Q: The target is an Rrf2 family transcriptional regulator from Lachnospiraceae.

Target sequence: MIDSQKSAIGHEKSAIYIMKSTIAQQKYNEPSKANILKVYDVIEKNQIFGTRKIAEILDCSPSTARAVMTKLRDMEVVKAVNGKGKGKYVFID

Starting minibinder: SRREEIVERLERAFNKFLILMEMAKSKKEKEKIKKEFIEQLKEFRKEVKNDPELRELVLEIMIFALSQ

Here is the predicted structure of the unmutated complex.
């Protein structure tokens, strides 16, 4: 049986695939990538968190958790939360 | 569609970033290119906040850009 229509992929899906493939082909040294993505998946939109929560989520050292937080701040995907002590952040929408 | 428009603009910005980084001749120039691209990605993040697939893609691109 020949299914001539099952592989029709829209331009947007091809572009997404190409971008993901380009990134995957780059040999770049970002050891925290998986850790960043996991924290992003686990922390809820309005959840206030600090490095201790990151270490708990990742079951990792304090230094690894601080590196992850530094990356989140460098990407500007988190903002500081006032009135909850220093070192507390929430993800920006 | 709006989603297709966003993806096309994101692809164009991503490809421009790759070209500019390849052409850059100094660390100062590379840092400027990265900073400008991150600003663009923050705007894309706002546009795709309700689209899980695109939200993850933009984050992946941000991680990649900062590693360069």

A: All structures and effects on binding described here come from computation rather than experiment.

Q: What does E4I+R45A+L57M do to the binder in the first trial?

A: Predicted affinity is essentially unchanged. In helix 1, Ile4 removes a negative charge beside the target's Glu12 and also touches its Ala8. In helix 2, Ala45 gives up the arginine's contact with target Val77 and its hydrogen bond to the Ile92 backbone. In helix 3, Met57 keeps the target's Met19 and Lys20 but loses Ile16. Gains and losses may cancel, and the starting design remains the current lead.

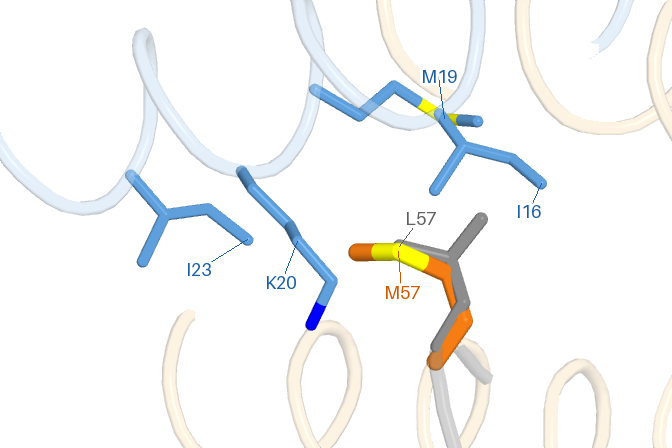
L57M near target Ile16, Met19, Lys20 and Ile23, with the old side chain gray, the new one orange and target residues blue. In every panel, a dashed line is a polar contact in that particular model; the text follows the consensus of the predictions, so the two can differ.

Q: What about E4S+E11Y?

A: The binder is predicted to bind about as tightly as before. Ser4 replaces a like-charge pairing with hydrogen bonds to the target's Glu12, while Tyr11 adds target Ile18 to the glutamate's contacts with Ala15 and Met19. Both look favorable, so the contacts do not explain the flat result. Neither is kept.

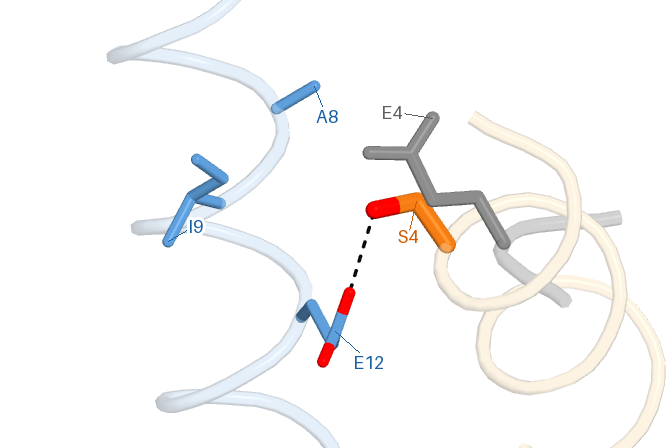
E4S beside target Ala8, Ile9 and Glu12.

Q: How does L10A+F14H+R45A fare?

A: Predicted affinity decreases sharply, and the variant cannot be placed reliably on the target. In the current lead, Leu10 and Phe14 of helix 1 cover the target's Met19, with Phe14 also reaching Thr22 and Ile23. R45A was tolerated in the first trial, so the likelier cause is putting smaller or more polar residues on this hydrophobic patch.

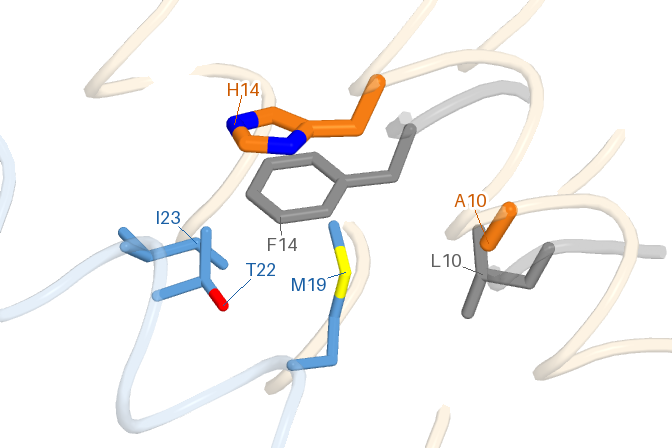
F14H and L10A with target Met19, Thr22 and Ile23.

Q: And L57R+E60L, both in helix 3?

A: The pair is predicted to destabilize the complex greatly, leaving no trustworthy binding arrangement. The binder's Leu57 lies against target Ile16, Met19 and Lys20, and its Glu60 forms salt bridges with Lys20 and Lys33. Adding a positive charge near those lysines while removing their acidic partner could well be unfavorable.

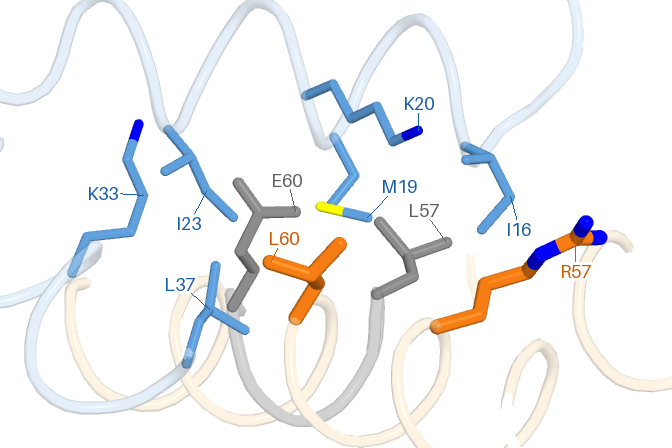
E60L and L57R among target Ile16, Met19, Lys20, Ile23, Lys33 and Leu37.

Q: What happens with L59K+L66K?

A: This variant is predicted to bind more weakly, and its position on the target is uncertain. In the current lead, both helix 3 leucines touch the target's Met75, and Leu59 also meets Leu37 and Tyr40. Burying charged lysines against that largely nonpolar surface is probably costly.

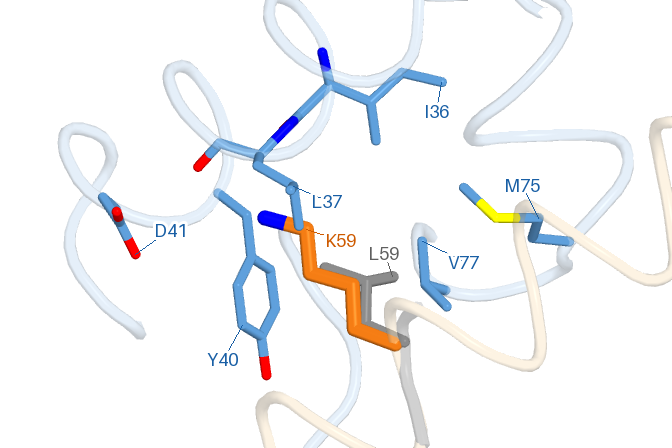
L59K laid onto the earlier design's pose, near target Ile36, Leu37, Tyr40, Asp41, Met75 and Val77.

Q: What comes of E4S+E56R+I63L?

A: Predicted affinity increases, and this becomes the current lead. In helix 3, Glu56 had no lasting target contact, whereas Arg56 lies along the target's Tyr40 and forms a salt bridge with Asp41. Leu63 keeps target Lys33, Ile36, Leu37 and Met75 but drops Glu30, and Ser4 again hydrogen-bonds to Glu12. The binder's Glu60 loses its bridge to Lys33. The new charge pair is a plausible source of the gain, though no variant isolates it.

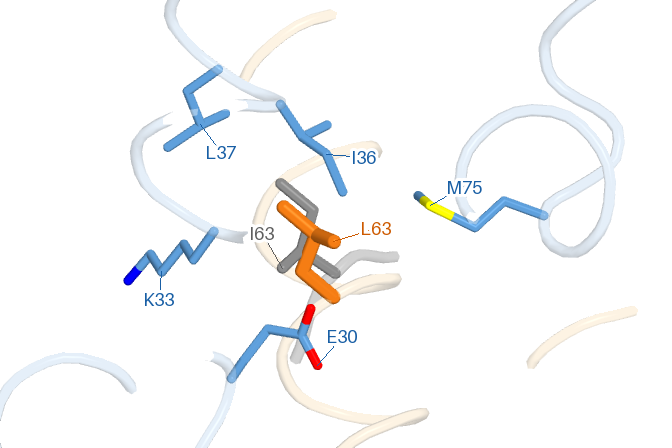
I63L with target Glu30, Lys33, Ile36, Leu37 and Met75.

Q: How does V7P+L57E compare with that design?

A: It is predicted to destabilize the complex. Glu57 gains a salt bridge with the target's Lys20, but Pro7 loses the valine's contact with target Ile16. The binder's Arg3 also loses its salt bridge to target Glu12. Proline lacks the backbone NH that a helix needs, so it may disturb the start of helix 1.

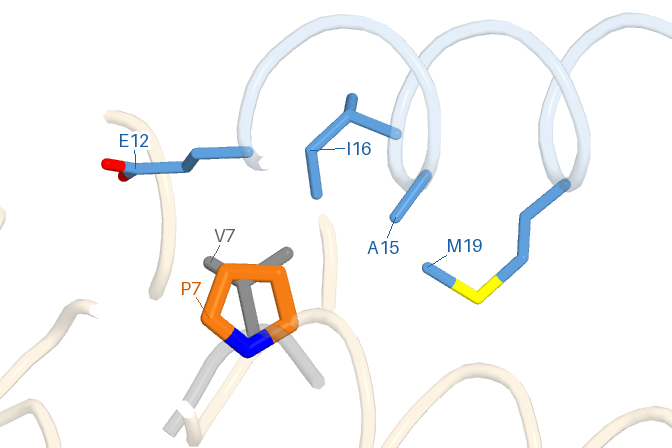
V7P near target Glu12, Ala15, Ile16 and Met19.

Q: What is the effect of R45F+L66M?

A: The binder is predicted to bind much more tightly. In the current lead, Arg45 touches only the target's Val77, while Phe45 spans Val77 and Ile92. Near the end of helix 3, Met66 keeps target Met75 and extends to Lys71. Both changes plausibly bury more nonpolar surface, and both are carried into the new current lead.

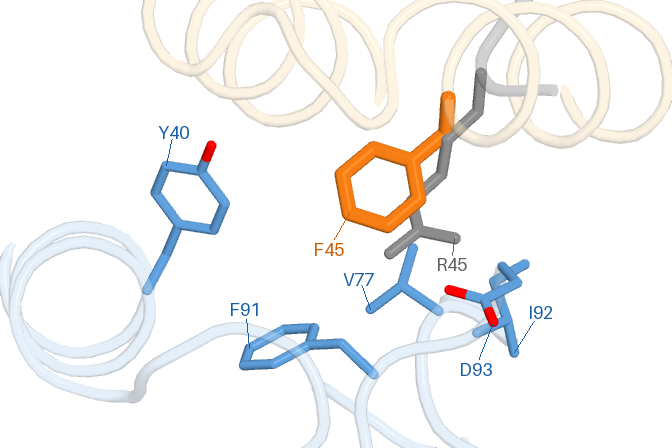
R45F with target Tyr40, Val77, Phe91, Ile92 and Asp93.

Q: What does F14L+L63F do?

A: Predicted affinity decreases steeply. Leu14 keeps the target's Met19 but no longer reaches Thr22 or Ile23. Phe63 touches more of the target than leucine did, adding Glu30, Ser32 and Lys71, but these polar neighbors may offer a ring little. Either change could be responsible, although this is the second large drop involving the binder's Phe14.

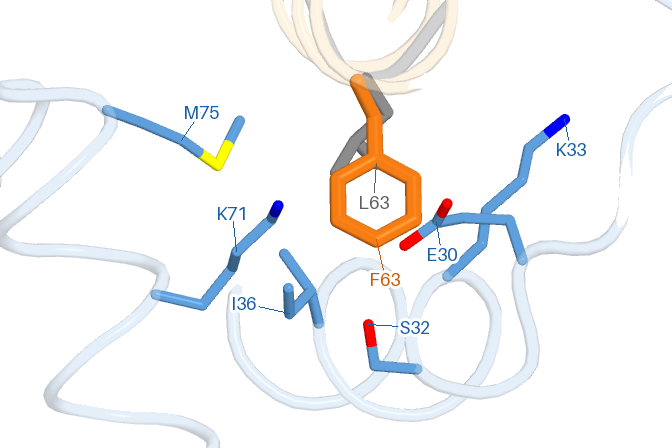
L63F among target Glu30, Ser32, Lys33, Ile36, Lys71 and Met75.

Q: And E8M+L59F?

A: Predicted affinity holds about level, so the current lead stays. Met8 reaches the target's His11, where the glutamate had no consistent contact. Phe59 adds target Ile36, Leu37, Leu72 and Met75 to the leucine's Tyr40 and Val77. The site seems to have room for a ring, but losses elsewhere, including binder Phe14 against target Ile23, may offset any benefit.

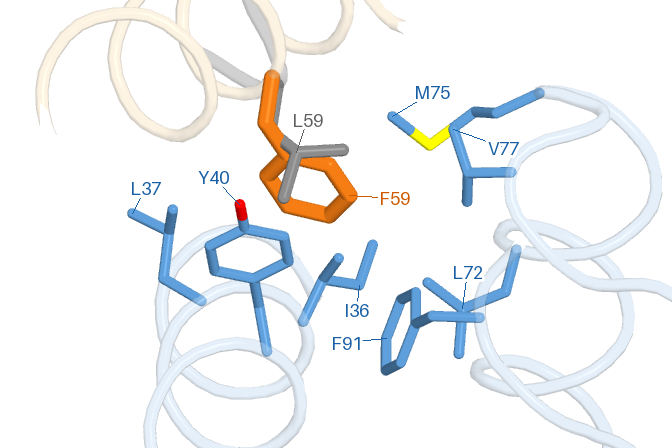
L59F with target Ile36, Leu37, Tyr40, Leu72, Met75, Val77 and Phe91.

Q: How about L18N+K42M+S67F?

A: There is no clear shift in predicted affinity, and none is kept. Binder residue 18 only grazes the target's Thr22, as leucine or asparagine. In helix 2, Met42 trades a salt bridge with target Glu76 for nonpolar contact with Val77. Near the binder's end, Phe67 meets target Glu30 where serine met Tyr28. These positions appear tolerant.

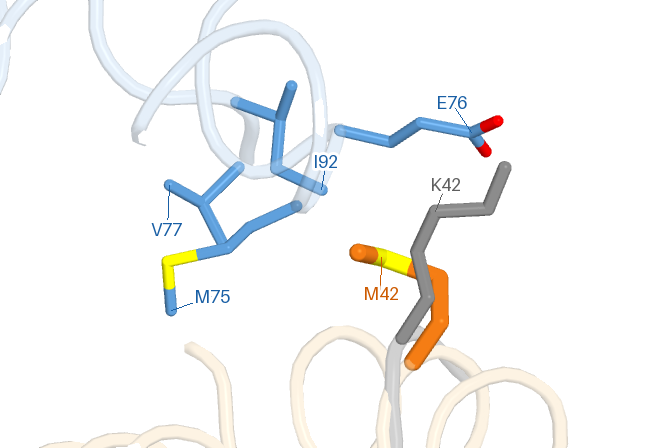
K42M near target Met75, Glu76, Val77 and Ile92.

Q: What follows from L54F+F64Y?

A: The complex is predicted to be about as stable, so the current lead stands. The binder's Leu54 only brushes target Ile16, and Phe54 finds no regular partner. Tyr64 keeps target Ile23 and Gln26 while losing Tyr28, which suggests that either aromatic ring serves here.

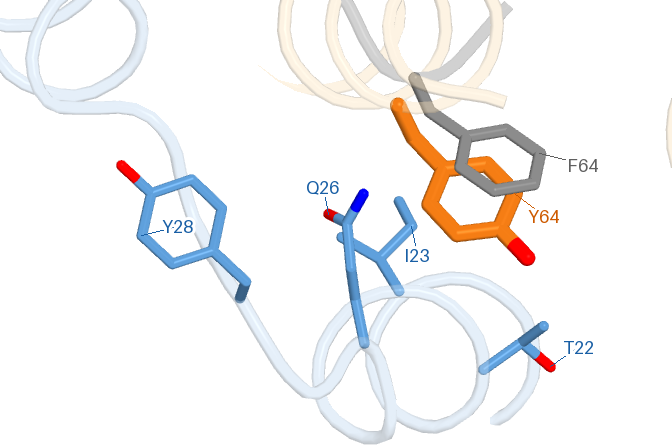
F64Y with target Thr22, Ile23, Gln26 and Tyr28.

Q: What does the trial of K46M+L59A show?

A: The binder is predicted to bind far more weakly. Met46, in helix 2, keeps the target's Ile92 but loses Asp93. Ala59 gives up target Tyr40 and Val77 and scarcely reaches Met75. The Asp93 contact has disappeared in other trials without penalty, so a gap left by the small alanine is the likelier cause.

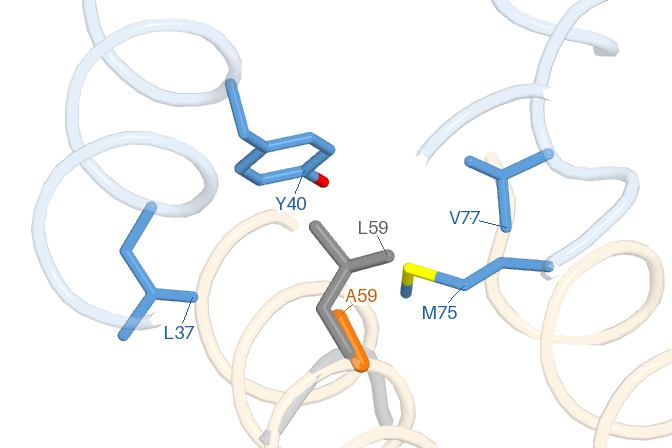
L59A near target Leu37, Tyr40, Met75 and Val77.

Q: What about E11H+R55K?

A: These changes are predicted to stabilize the complex, giving a new current lead. His11 adds the target's Ile18 to Ala15 and Met19. In helix 3, Lys55 keeps the hydrogen bond to the target's Ile92 backbone and moves from Tyr40 to the acidic Asp93, which suits its charge. The binder's Asn50 also gains a hydrogen bond to Asp93. Tyr11 made the same contacts as His11 with no net gain, so reaching Ile18 may not be the explanation.

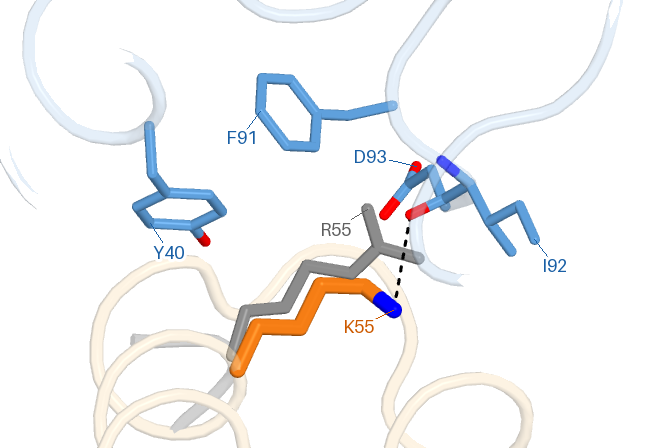
R55K with target Tyr40, Phe91, Ile92 and Asp93.

Q: How does L63A+F64V turn out?

A: Predicted affinity decreases greatly. Ala63 keeps only the target's Lys33, losing Ile36, Leu37 and Met75, while Val64 keeps Ile23 but loses Gln26. Shrinking these neighbors probably leaves the end of helix 3 with too little hydrophobic bulk to grip the target.

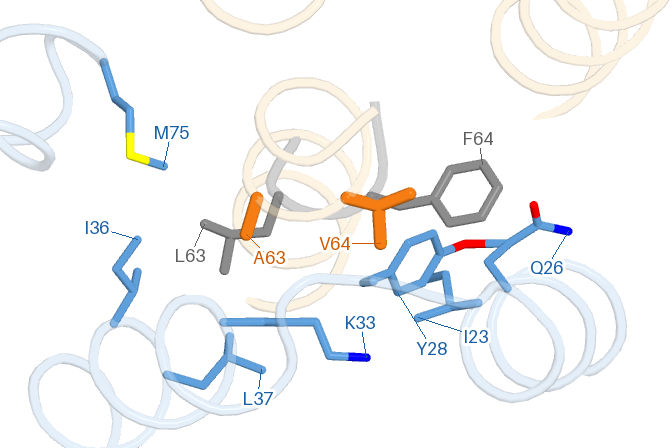
L63A and F64V with target Ile23, Gln26, Tyr28, Lys33, Ile36, Leu37 and Met75.

Q: And H11A+F45R?

A: The pair is predicted to destabilize the complex substantially. Ala11 loses the target's Ala15 and Ile18, keeping only Met19. Arg45, the starting residue, touches target Val77 but loses Ile92. This fits the earlier gain with Phe45, although a second change accompanies it both times.

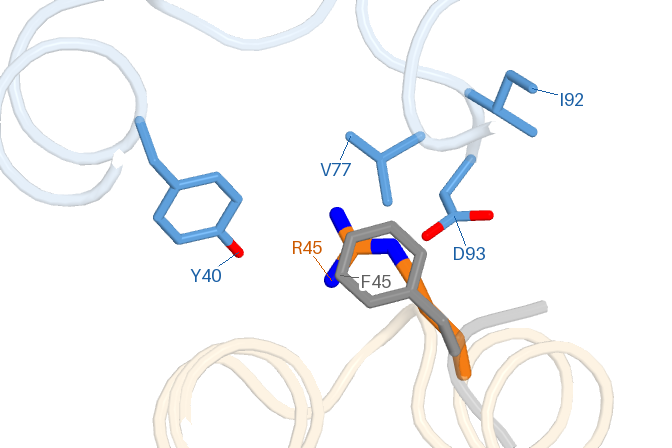
F45R near target Tyr40, Val77, Ile92 and Asp93.

Q: What happens with V7T+M62Q+L63P?

A: The variant is predicted to bind much more weakly, and it shifts on the target. Thr7 retains the valine's contacts with target Glu12 and Ile16. Gln62 loses the methionine's hold on target Met75 and Val77, and Pro63 loses all the leucine's contacts. A polar side chain beside a helix-breaking proline probably unseats helix 3.

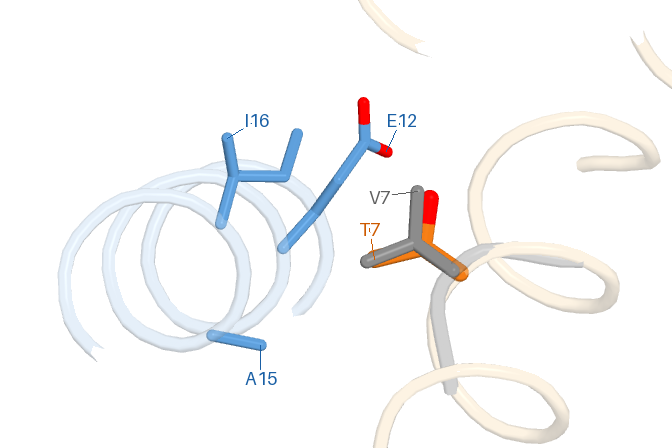
V7T with the old binder laid onto the new pose, near target Glu12, Ala15 and Ile16.

Q: Which design is best overall?

A: The current lead, carrying E4S+E11H+R45F+R55K+E56R+I63L+L66M. It is predicted to bind far more tightly than the starting design, and its interface is modelled with confidence.

Final sequence: SRRSEIVERLHRAFNKFLILMEMAKSKKEKEKIKKEFIEQLKEFFKEVKNDPELKRLVLEIMLFAMSQ

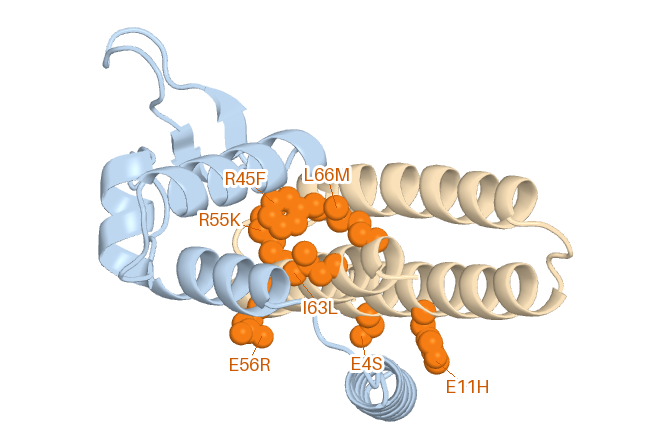
The whole final complex, with the target pale blue, the binder pale orange and side chains that differ from the start as orange spheres.

Q: What does this target want from a binder?

A: The predictions favor covering two hydrophobic patches, though all changes came in groups, so single-position preferences are inferences. The target's Ile16, Met19 and Ile23 suit nonpolar residues at binder positions 7, 10 and 57, with aromatic rings at 14 and 64 and histidine alongside at 11. The target's Ile36, Leu37, Tyr40, Met75, Val77 and Ile92 suit binder Phe45, leucine or phenylalanine at 59, Leu63, and methionines at 62 and 66.

Around the edges, the predictions favor partners for the target's acids: Arg3 and Ser4 for Glu12, Arg56 for Asp41, and Lys55 near Asp93. Binder positions 18, 42, 54 and 67 appear more forgiving. The predictions disfavor shrinking the hydrophobic anchors, replacing them with charged or polar residues, and putting proline within the binding helices. Extra bulk, as with Phe63, is no guarantee of higher predicted affinity.